The starting design is a 94-residue minibinder aimed at a TipAS antibiotic-recognition domain-containing protein from Streptococcus phocae.

Target sequence: MTYTSRANQKDSEQFSKEMKSIFRKFGQLSARSVTDQAVQNQVTILQNYISQEFYDCTREELAGLGAIYIADERFKEYIDQIGGPKTAEFVSRAIEHFCNQD

Starting design: QALEFLRRFYGVEAALEEGRARSLSDPYDLRRIILIYRYPFPDGDVVFYLFNLYYEDGELDEFYPFEQLRVPPEEAEEVLEELEELIEEAAEEQ

Co-folded model of the target and the binder:
Amino acid sequence: MTYTSRANQKDSEQFSKEMKSIFRKFGQLSARSVTDQAVQNQVTILQNYISQEFYDCTREELAGLGAIYIADERFKEYIDQIGGPKTAEFVSRAIEHFCNQD
Amino acid sequence: QALEFLRRFYGVEAALEEGRARSLSDPYDLRRIILIYRYPFPDGDVVFYLFNLYYEDGELDEFYPFEQLRVPPEEAEEVLEELEELIEEAAEEQ
Repeated sequence: MTYTSRANQKDSEQFSKEMKSIFRKFGQLSARSVTDQAVQNQVTILQNYISQEFYDCTREELAGLGAIYIADERFKEYIDQIGGPKTAEFVSRAIEHFCNQD
Repeated sequence: QALEFLRRFYGVEAALEEGRARSLSDPYDLRRIILIYRYPFPDGDVVFYLFNLYYEDGELDEFYPFEQLRVPPEEAEEVLEELEELIEEAAEEQ
């Protein structure tokens, strides 16, 4: 088993900055329905970012991330600080919708 | 309905004490944590999600998912042990 991933190509500060930008956009969209095309496009952007920078992230595995974001207070508070109140819940719901699309 | 399905399979296992998960770039920086989440999927496989967390002034400042492994359930304990060893080795080399 290998520990190495694409993450070794950038420093952690840059990854954090780019992830914050993604979550901030979710916050800006959070008044919309998760079925809105702009919201679903943002989920695609998140999935593509993870797949390009870290590991190939399938739809099912992205759903796991969405569940983790709201299950752990540390992640939930981090995301909500970036995007505003209840952004983590919105992200999780948006991912769930994305993952249930055929 | 599908929302309830996804929420039912939440499984979380924090594998590392903060002291053992010090920075991969600075093993004496107690503000860095490598978290391993053990997430069982409906088909029986187990997914390990690895996160890098860094705290600045008591607040979480860096957070990103840097690795993921999907394994059969019978391999999960061995894989967890290997992950913990790799993280320990990386910390010791700093």

The binder lays three strands against a largely helical surface. Its first two strands bring Y37, Y39, Y49 and F51 to a patch around the target's G64, L65, I68 and F75. On the third strand, F63, Y64 and P65 meet mostly hydrophobic side chains, while D61, E62, Q68 and R70 make polar contacts.

All structures and outcomes here come from a predictive model rather than from measurement, so real binding may differ. Each round starts from the working design, the best so far, and is compared with it.

## Round 1: Y55W

What does a larger ring do at the binder's Y55, on the second strand?

Result: Y55W leaves predicted binding about the same. Tyrosine and tryptophan both only graze the target's R74, so the extra surface seems to go unused. Tyrosine stays.

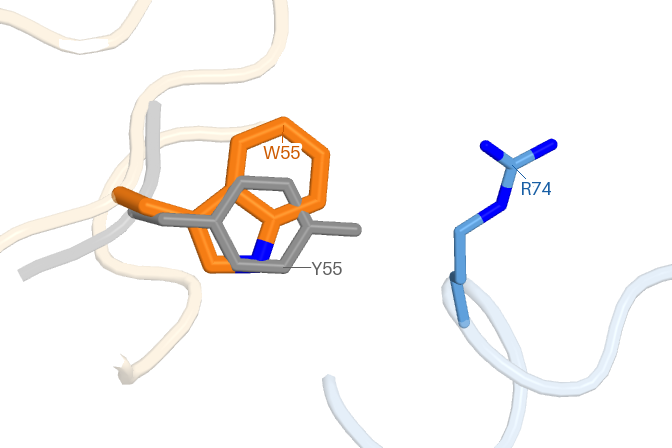
Y55W beside the target's R74, with the old side chain in gray, the new one in orange and target residues in blue. Dashes in these pictures mark polar contacts in a single prediction; the description keeps to bonds found in a majority of the models.

## Round 2: A2I

Does A2I, in the binder's first helix, make a difference?

Result: The variant is predicted to bind more tightly and becomes the working design. Neither residue keeps in contact with the target, so the effect is presumably indirect. The binder's R32 gains a hydrogen bond to the target's S12. The binder's P65 trades the target's F54 for L65, and its neighbor F66 picks up F54.

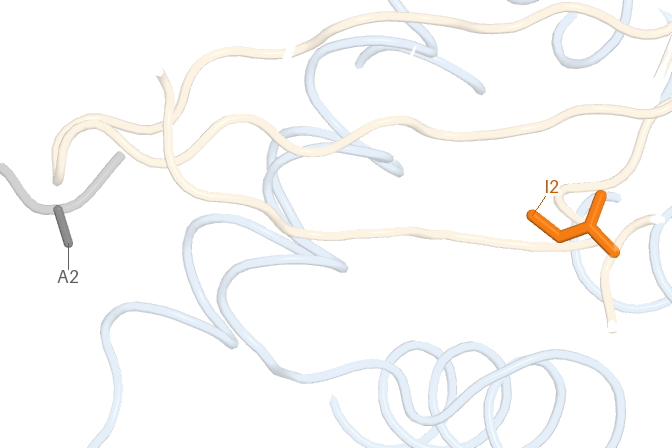
A2I, with the old binder overlaid on the new pose and no target residue near enough to draw.

## Round 3: E67P

How does proline fare in place of the binder's E67, on the third strand?

Result: E67P is computed to be strongly unfavorable. Glutamate only brushes the target's F54 and Y55, whereas proline meets the target's T4 and S5. The binder moves, and its R32 and Y64 lose their hydrogen bonds to the target's S12. Proline's constrained backbone may suit this strand poorly.

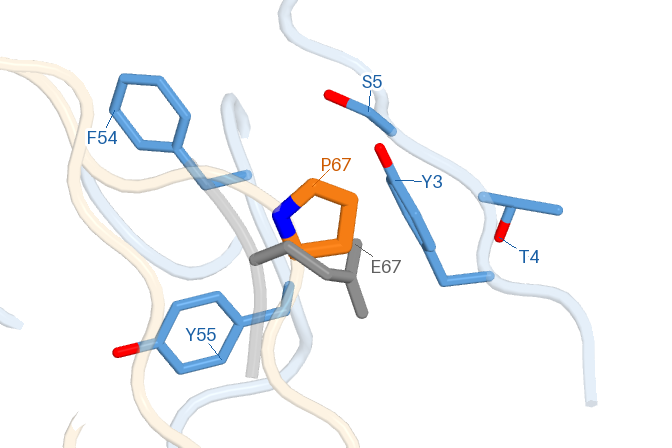
E67P with the target's T4, S5, F54 and Y55.

## Round 4: P65H

What happens when the binder's P65 becomes histidine?

Result: P65H is predicted to bind much more weakly. Histidine keeps proline's contacts with the target's I50, Y55 and L65 and adds a hydrogen bond to that Y55. Yet the binder repositions, and its Y64 loses the bond to the target's S12. A larger, polar ring may fit this hydrophobic spot badly.

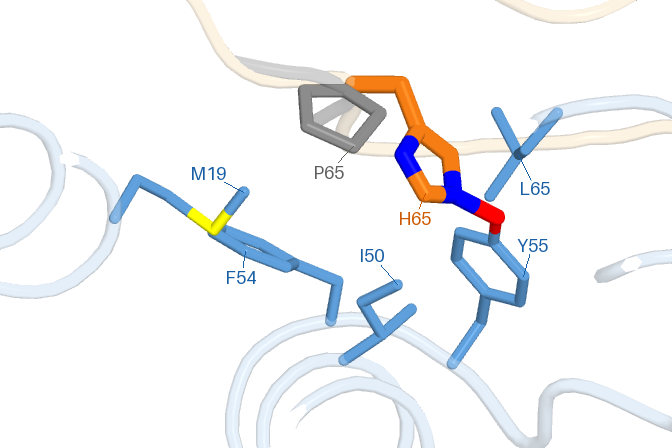
P65H among the target's I50, F54, Y55 and L65.

## Round 5: E62L

What follows from swapping the binder's E62 for leucine?

Result: The computed effect is highly unfavorable. Leucine still lies against the target's S12 and S16 but cannot make glutamate's hydrogen bond to S12. As the binder resettles, its R32, Y64 and D61 also lose hydrogen bonds to these serines, suggesting that the polar contacts here support one another.

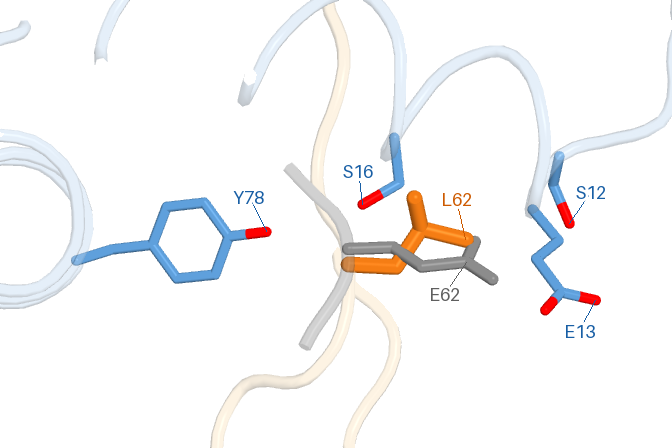
E62L next to the target's S12, E13 and S16.

## Round 6: E67I

How does the binder's position 67 respond to isoleucine?

Result: With E67I, much weaker binding is predicted. Glutamate's light touch on the target's F54 and Y55 gives way to contact with the target's Y3, and the binder sits differently. Like proline, this nonpolar residue engages the target's N-terminal end, which may compete with the original fit.

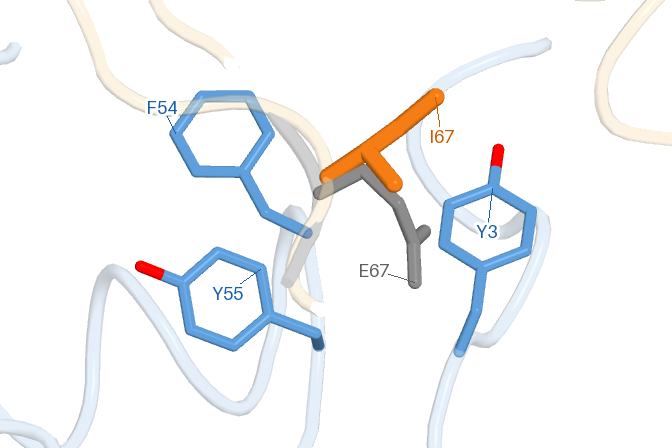
E67I with the target's Y3, F54 and Y55.

## Round 7: F51Y

What does F51Y, an added hydroxyl on the binder's second strand, do?

Result: It is computed to be very unfavorable. Phenylalanine rests against the target's L65, I68 and F75, while tyrosine loses I68. The binder is displaced, and its L53 leaves the target's F75. The hydroxyl is probably hard to accommodate among such nonpolar neighbors.

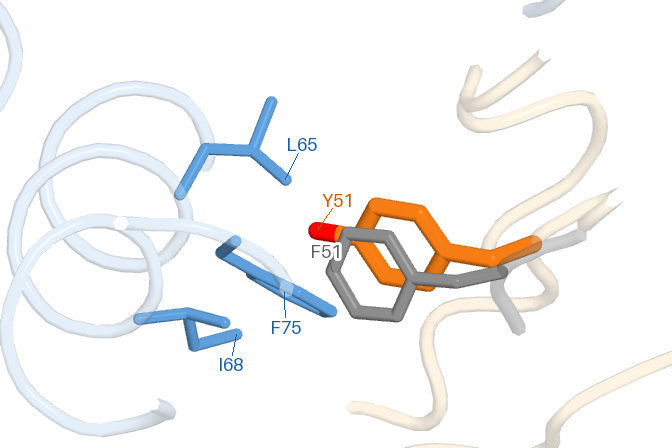
F51Y against the target's L65, I68 and F75.

## Round 8: Y64K

What changes with lysine in place of the binder's Y64?

Result: Y64K is predicted to bind far more weakly. Lysine preserves the hydrogen bond to the target's S12 and contact with F15, but no longer reaches F54. The binder moves, and its D61 loses its links to the target's S16 and K20. An aromatic ring likely fits between the target's two phenylalanines better than a flexible, charged chain.

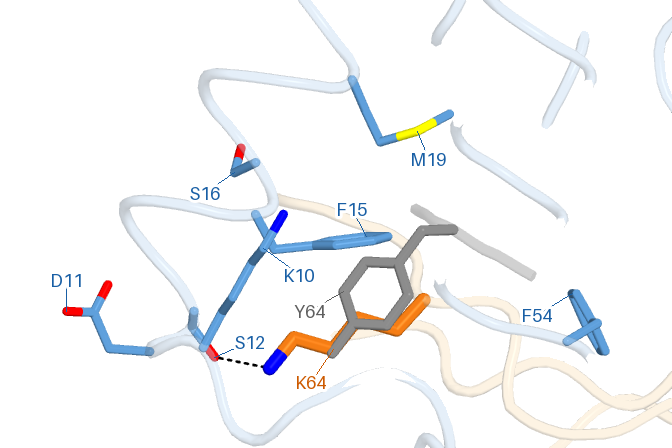
Y64K near the target's S12, F15, S16 and F54.

## Round 9: Q68R

How does arginine compare with the binder's Q68, on the third strand?

Result: Q68R is computed to be favorable, and the working design is now A2I/Q68R. Both residues lie against the target's Y55 and E61. Arginine turns the hydrogen bond with E61 into a salt bridge and also bonds to the backbone of the target's D56. Its charge and reach appear to outweigh the salt bridge that the binder's R70 loses with that same E61.

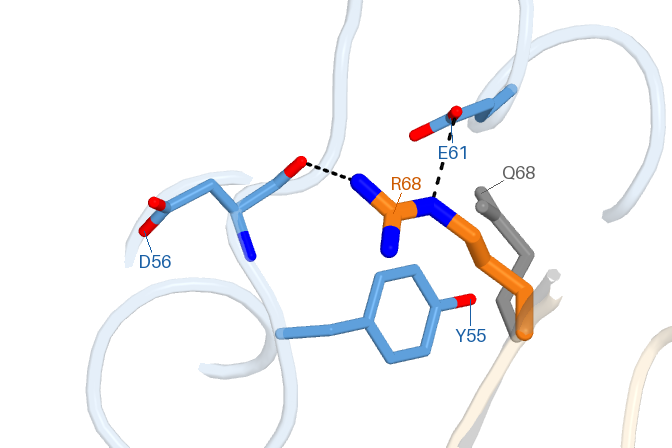
Q68R with the target's Y55, D56 and E61.

## Round 10: L60D

What does aspartate do at the binder's L60, also on the third strand?

Result: L60D is predicted to bind more weakly. Leucine's contact with the target's Y78 is replaced by a salt bridge to the target's K20, but the binder's D61 loses its own bridge to that lysine. The substitution seems merely to relocate a charge pair while giving up hydrophobic packing.

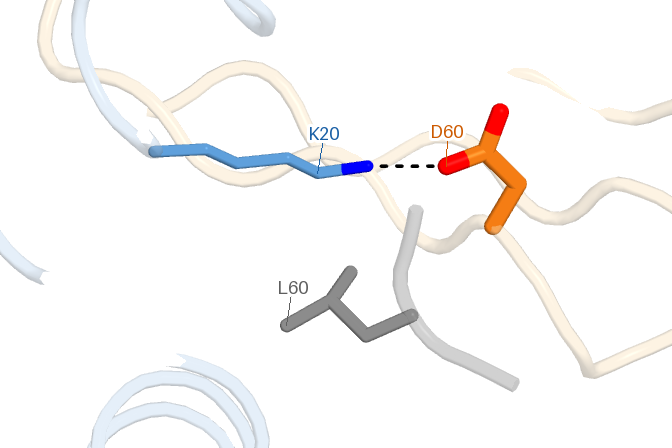
L60D and the target's K20, with the old binder overlaid on the new pose.

## Round 11: L35I

Does the branching of the binder's L35, on the first strand, matter?

Result: L35I is computed to be roughly neutral. Leucine touches the target's F75, whereas isoleucine just skims R74. The binder's Y37 gains a hydrogen bond to the target's D72, perhaps in compensation. Leucine is kept.

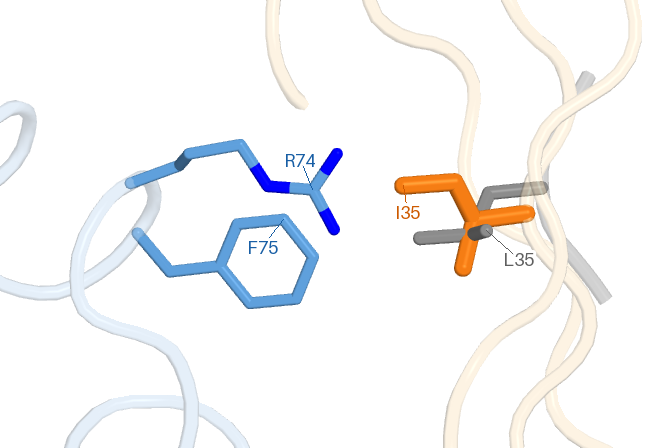
L35I beside the target's R74 and F75.

## Round 12: R68P

What happens if the binder's R68 becomes proline?

Result: Predicted binding is far weaker. Proline still touches the target's Y55 and E61, but the salt bridge to E61 and the bond to the D56 backbone vanish. The binder changes position, and its R32 and E62 lose their bonds to the target's S12. Packing alone appears insufficient here, and proline may also distort the strand.

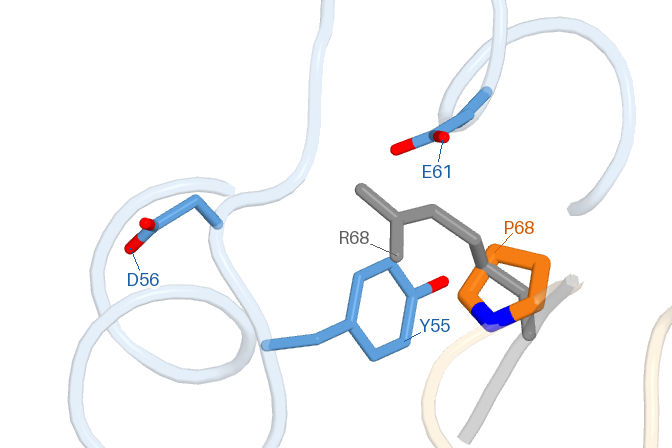
R68P with the target's Y55, D56 and E61.

## Round 13: P65F

How does phenylalanine fare at the binder's P65?

Result: P65F is computed to be strongly unfavorable. The ring adds the target's M19, F54 and Y69 to proline's partners, I50 and L65. However, the binder rearranges against the target, with its Y37 leaving F75 and its Y39 leaving I68. Together with histidine, this suggests that larger rings disturb the fit, whether polar or not.

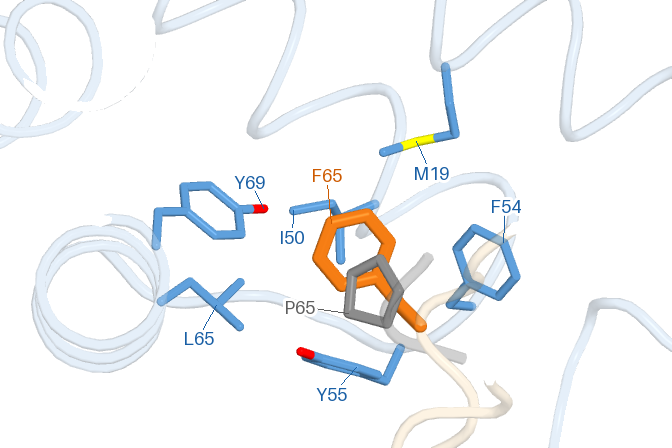
P65F among the target's M19, I50, F54, L65 and Y69.

## Round 14: R68H

How does histidine compare with the binder's R68?

Result: The R68H variant is predicted to bind more weakly. Histidine touches the target's Y55 and hydrogen bonds to E61, much as glutamine did. Shorter and mostly uncharged, it lacks arginine's salt bridge and bond to the target's D56 backbone, which probably accounts for the difference.

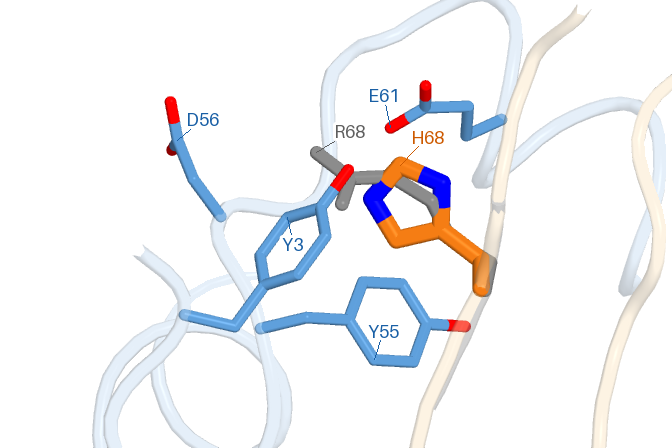
R68H near the target's Y55, D56 and E61.

## Round 15: E62Y

What does tyrosine do in place of the binder's E62?

Result: E62Y is computed to be unfavorable. Tyrosine retains the hydrogen bond to the target's S12 and contact with S16. Still, the binder moves, and its R32 and D61 lose their bonds to those serines. Keeping the S12 bond may explain why tyrosine costs less than leucine, though glutamate outperforms both.

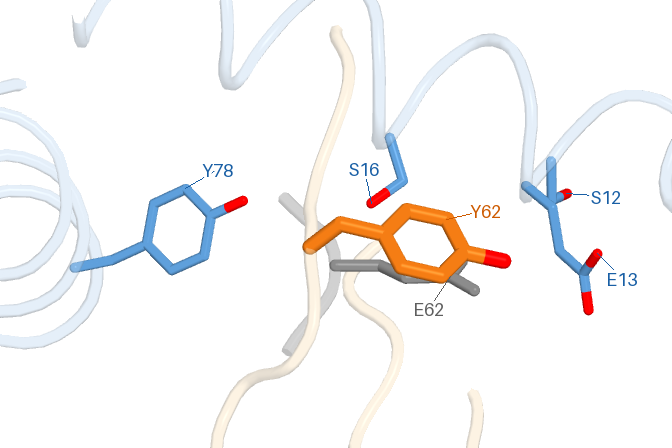
E62Y next to the target's S12, E13 and S16.

## Round 16: E17K

Does E17K, a charge reversal in a binder loop, have an effect?

Result: Predicted binding is essentially unchanged. Neither side chain makes lasting contact with the target. Elsewhere, the binder's R8 gains a hydrogen bond to the backbone of the target's K10, while the binder's Y37 loses the target's F75. Glutamate stays.

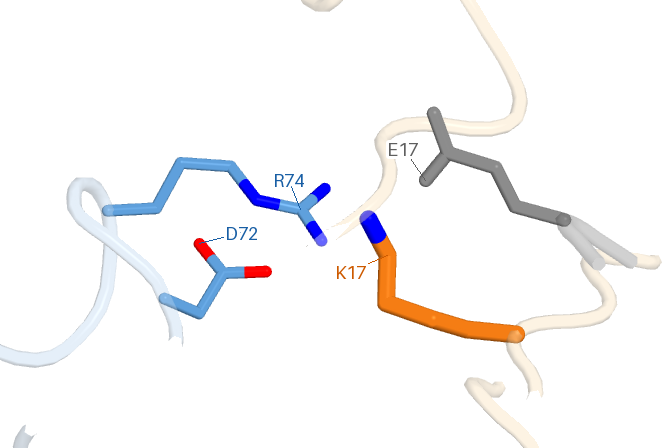
E17K with the target's D72 and R74.

## Round 17: E67D

What comes of shortening the binder's E67 to aspartate?

Result: E67D is predicted to bind more tightly and joins the working design. Aspartate keeps the negative charge and only grazes the target's Y55, dropping glutamate's faint contact with F54. These contacts do not explain the gain.

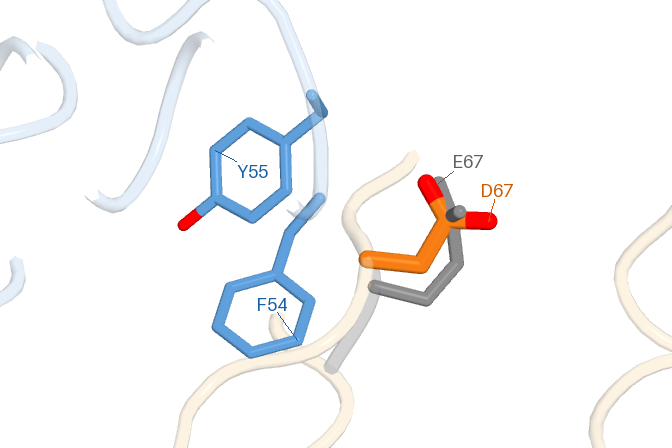
E67D beside the target's F54 and Y55.

## The resulting design

The best design overall is A2I/E67D/Q68R. It is predicted to bind much more tightly than the starting design, and its interface is modelled with confidence.

Final sequence: QILEFLRRFYGVEAALEEGRARSLSDPYDLRRIILIYRYPFPDGDVVFYLFNLYYEDGELDEFYPFDRLRVPPEEAEEVLEELEELIEEAAEEQ

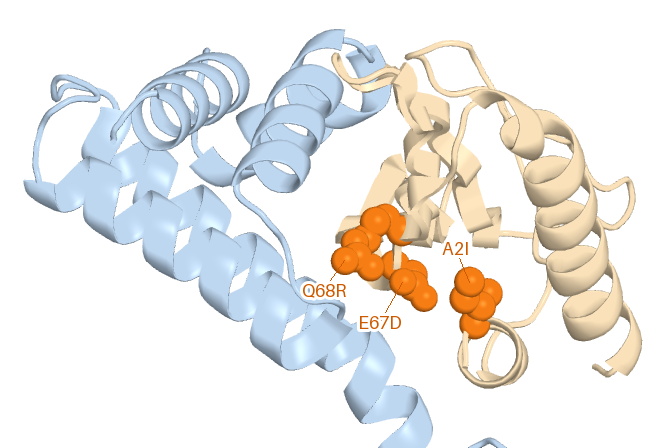
The final complex, with the target in pale blue, the binder in pale orange and the side chains that differ from the start as orange spheres.

## What this target wants

The predictions favor a hydrophobic sheet face against the target's L65, I68, F75 and Y78, supplied by binder residues including Y37, Y39, Y49, F51, L60 and F63. On the binder, position 51 prefers phenylalanine to tyrosine, and 60 prefers leucine to aspartate. Position 64 suits an aromatic ring spanning the target's F15 and F54, and 65 suits a compact proline.

Polar contacts flank this core. The predictions favor the binder's D61 and E62 facing the target's S12, S16 and K20, and a long, positive arginine at binder position 68 reaching the target's E61 and D56 backbone. They also favor aspartate at binder position 67 and isoleucine at 2, although direct contacts explain neither.

The binder substitutions to avoid, by these predictions, are larger rings at 65, proline at 67 or 68, isoleucine at 67, lysine at 64, and leucine or tyrosine at 62. Extra contacts at one position are expected to be a poor trade when they unsettle the rest of the interface.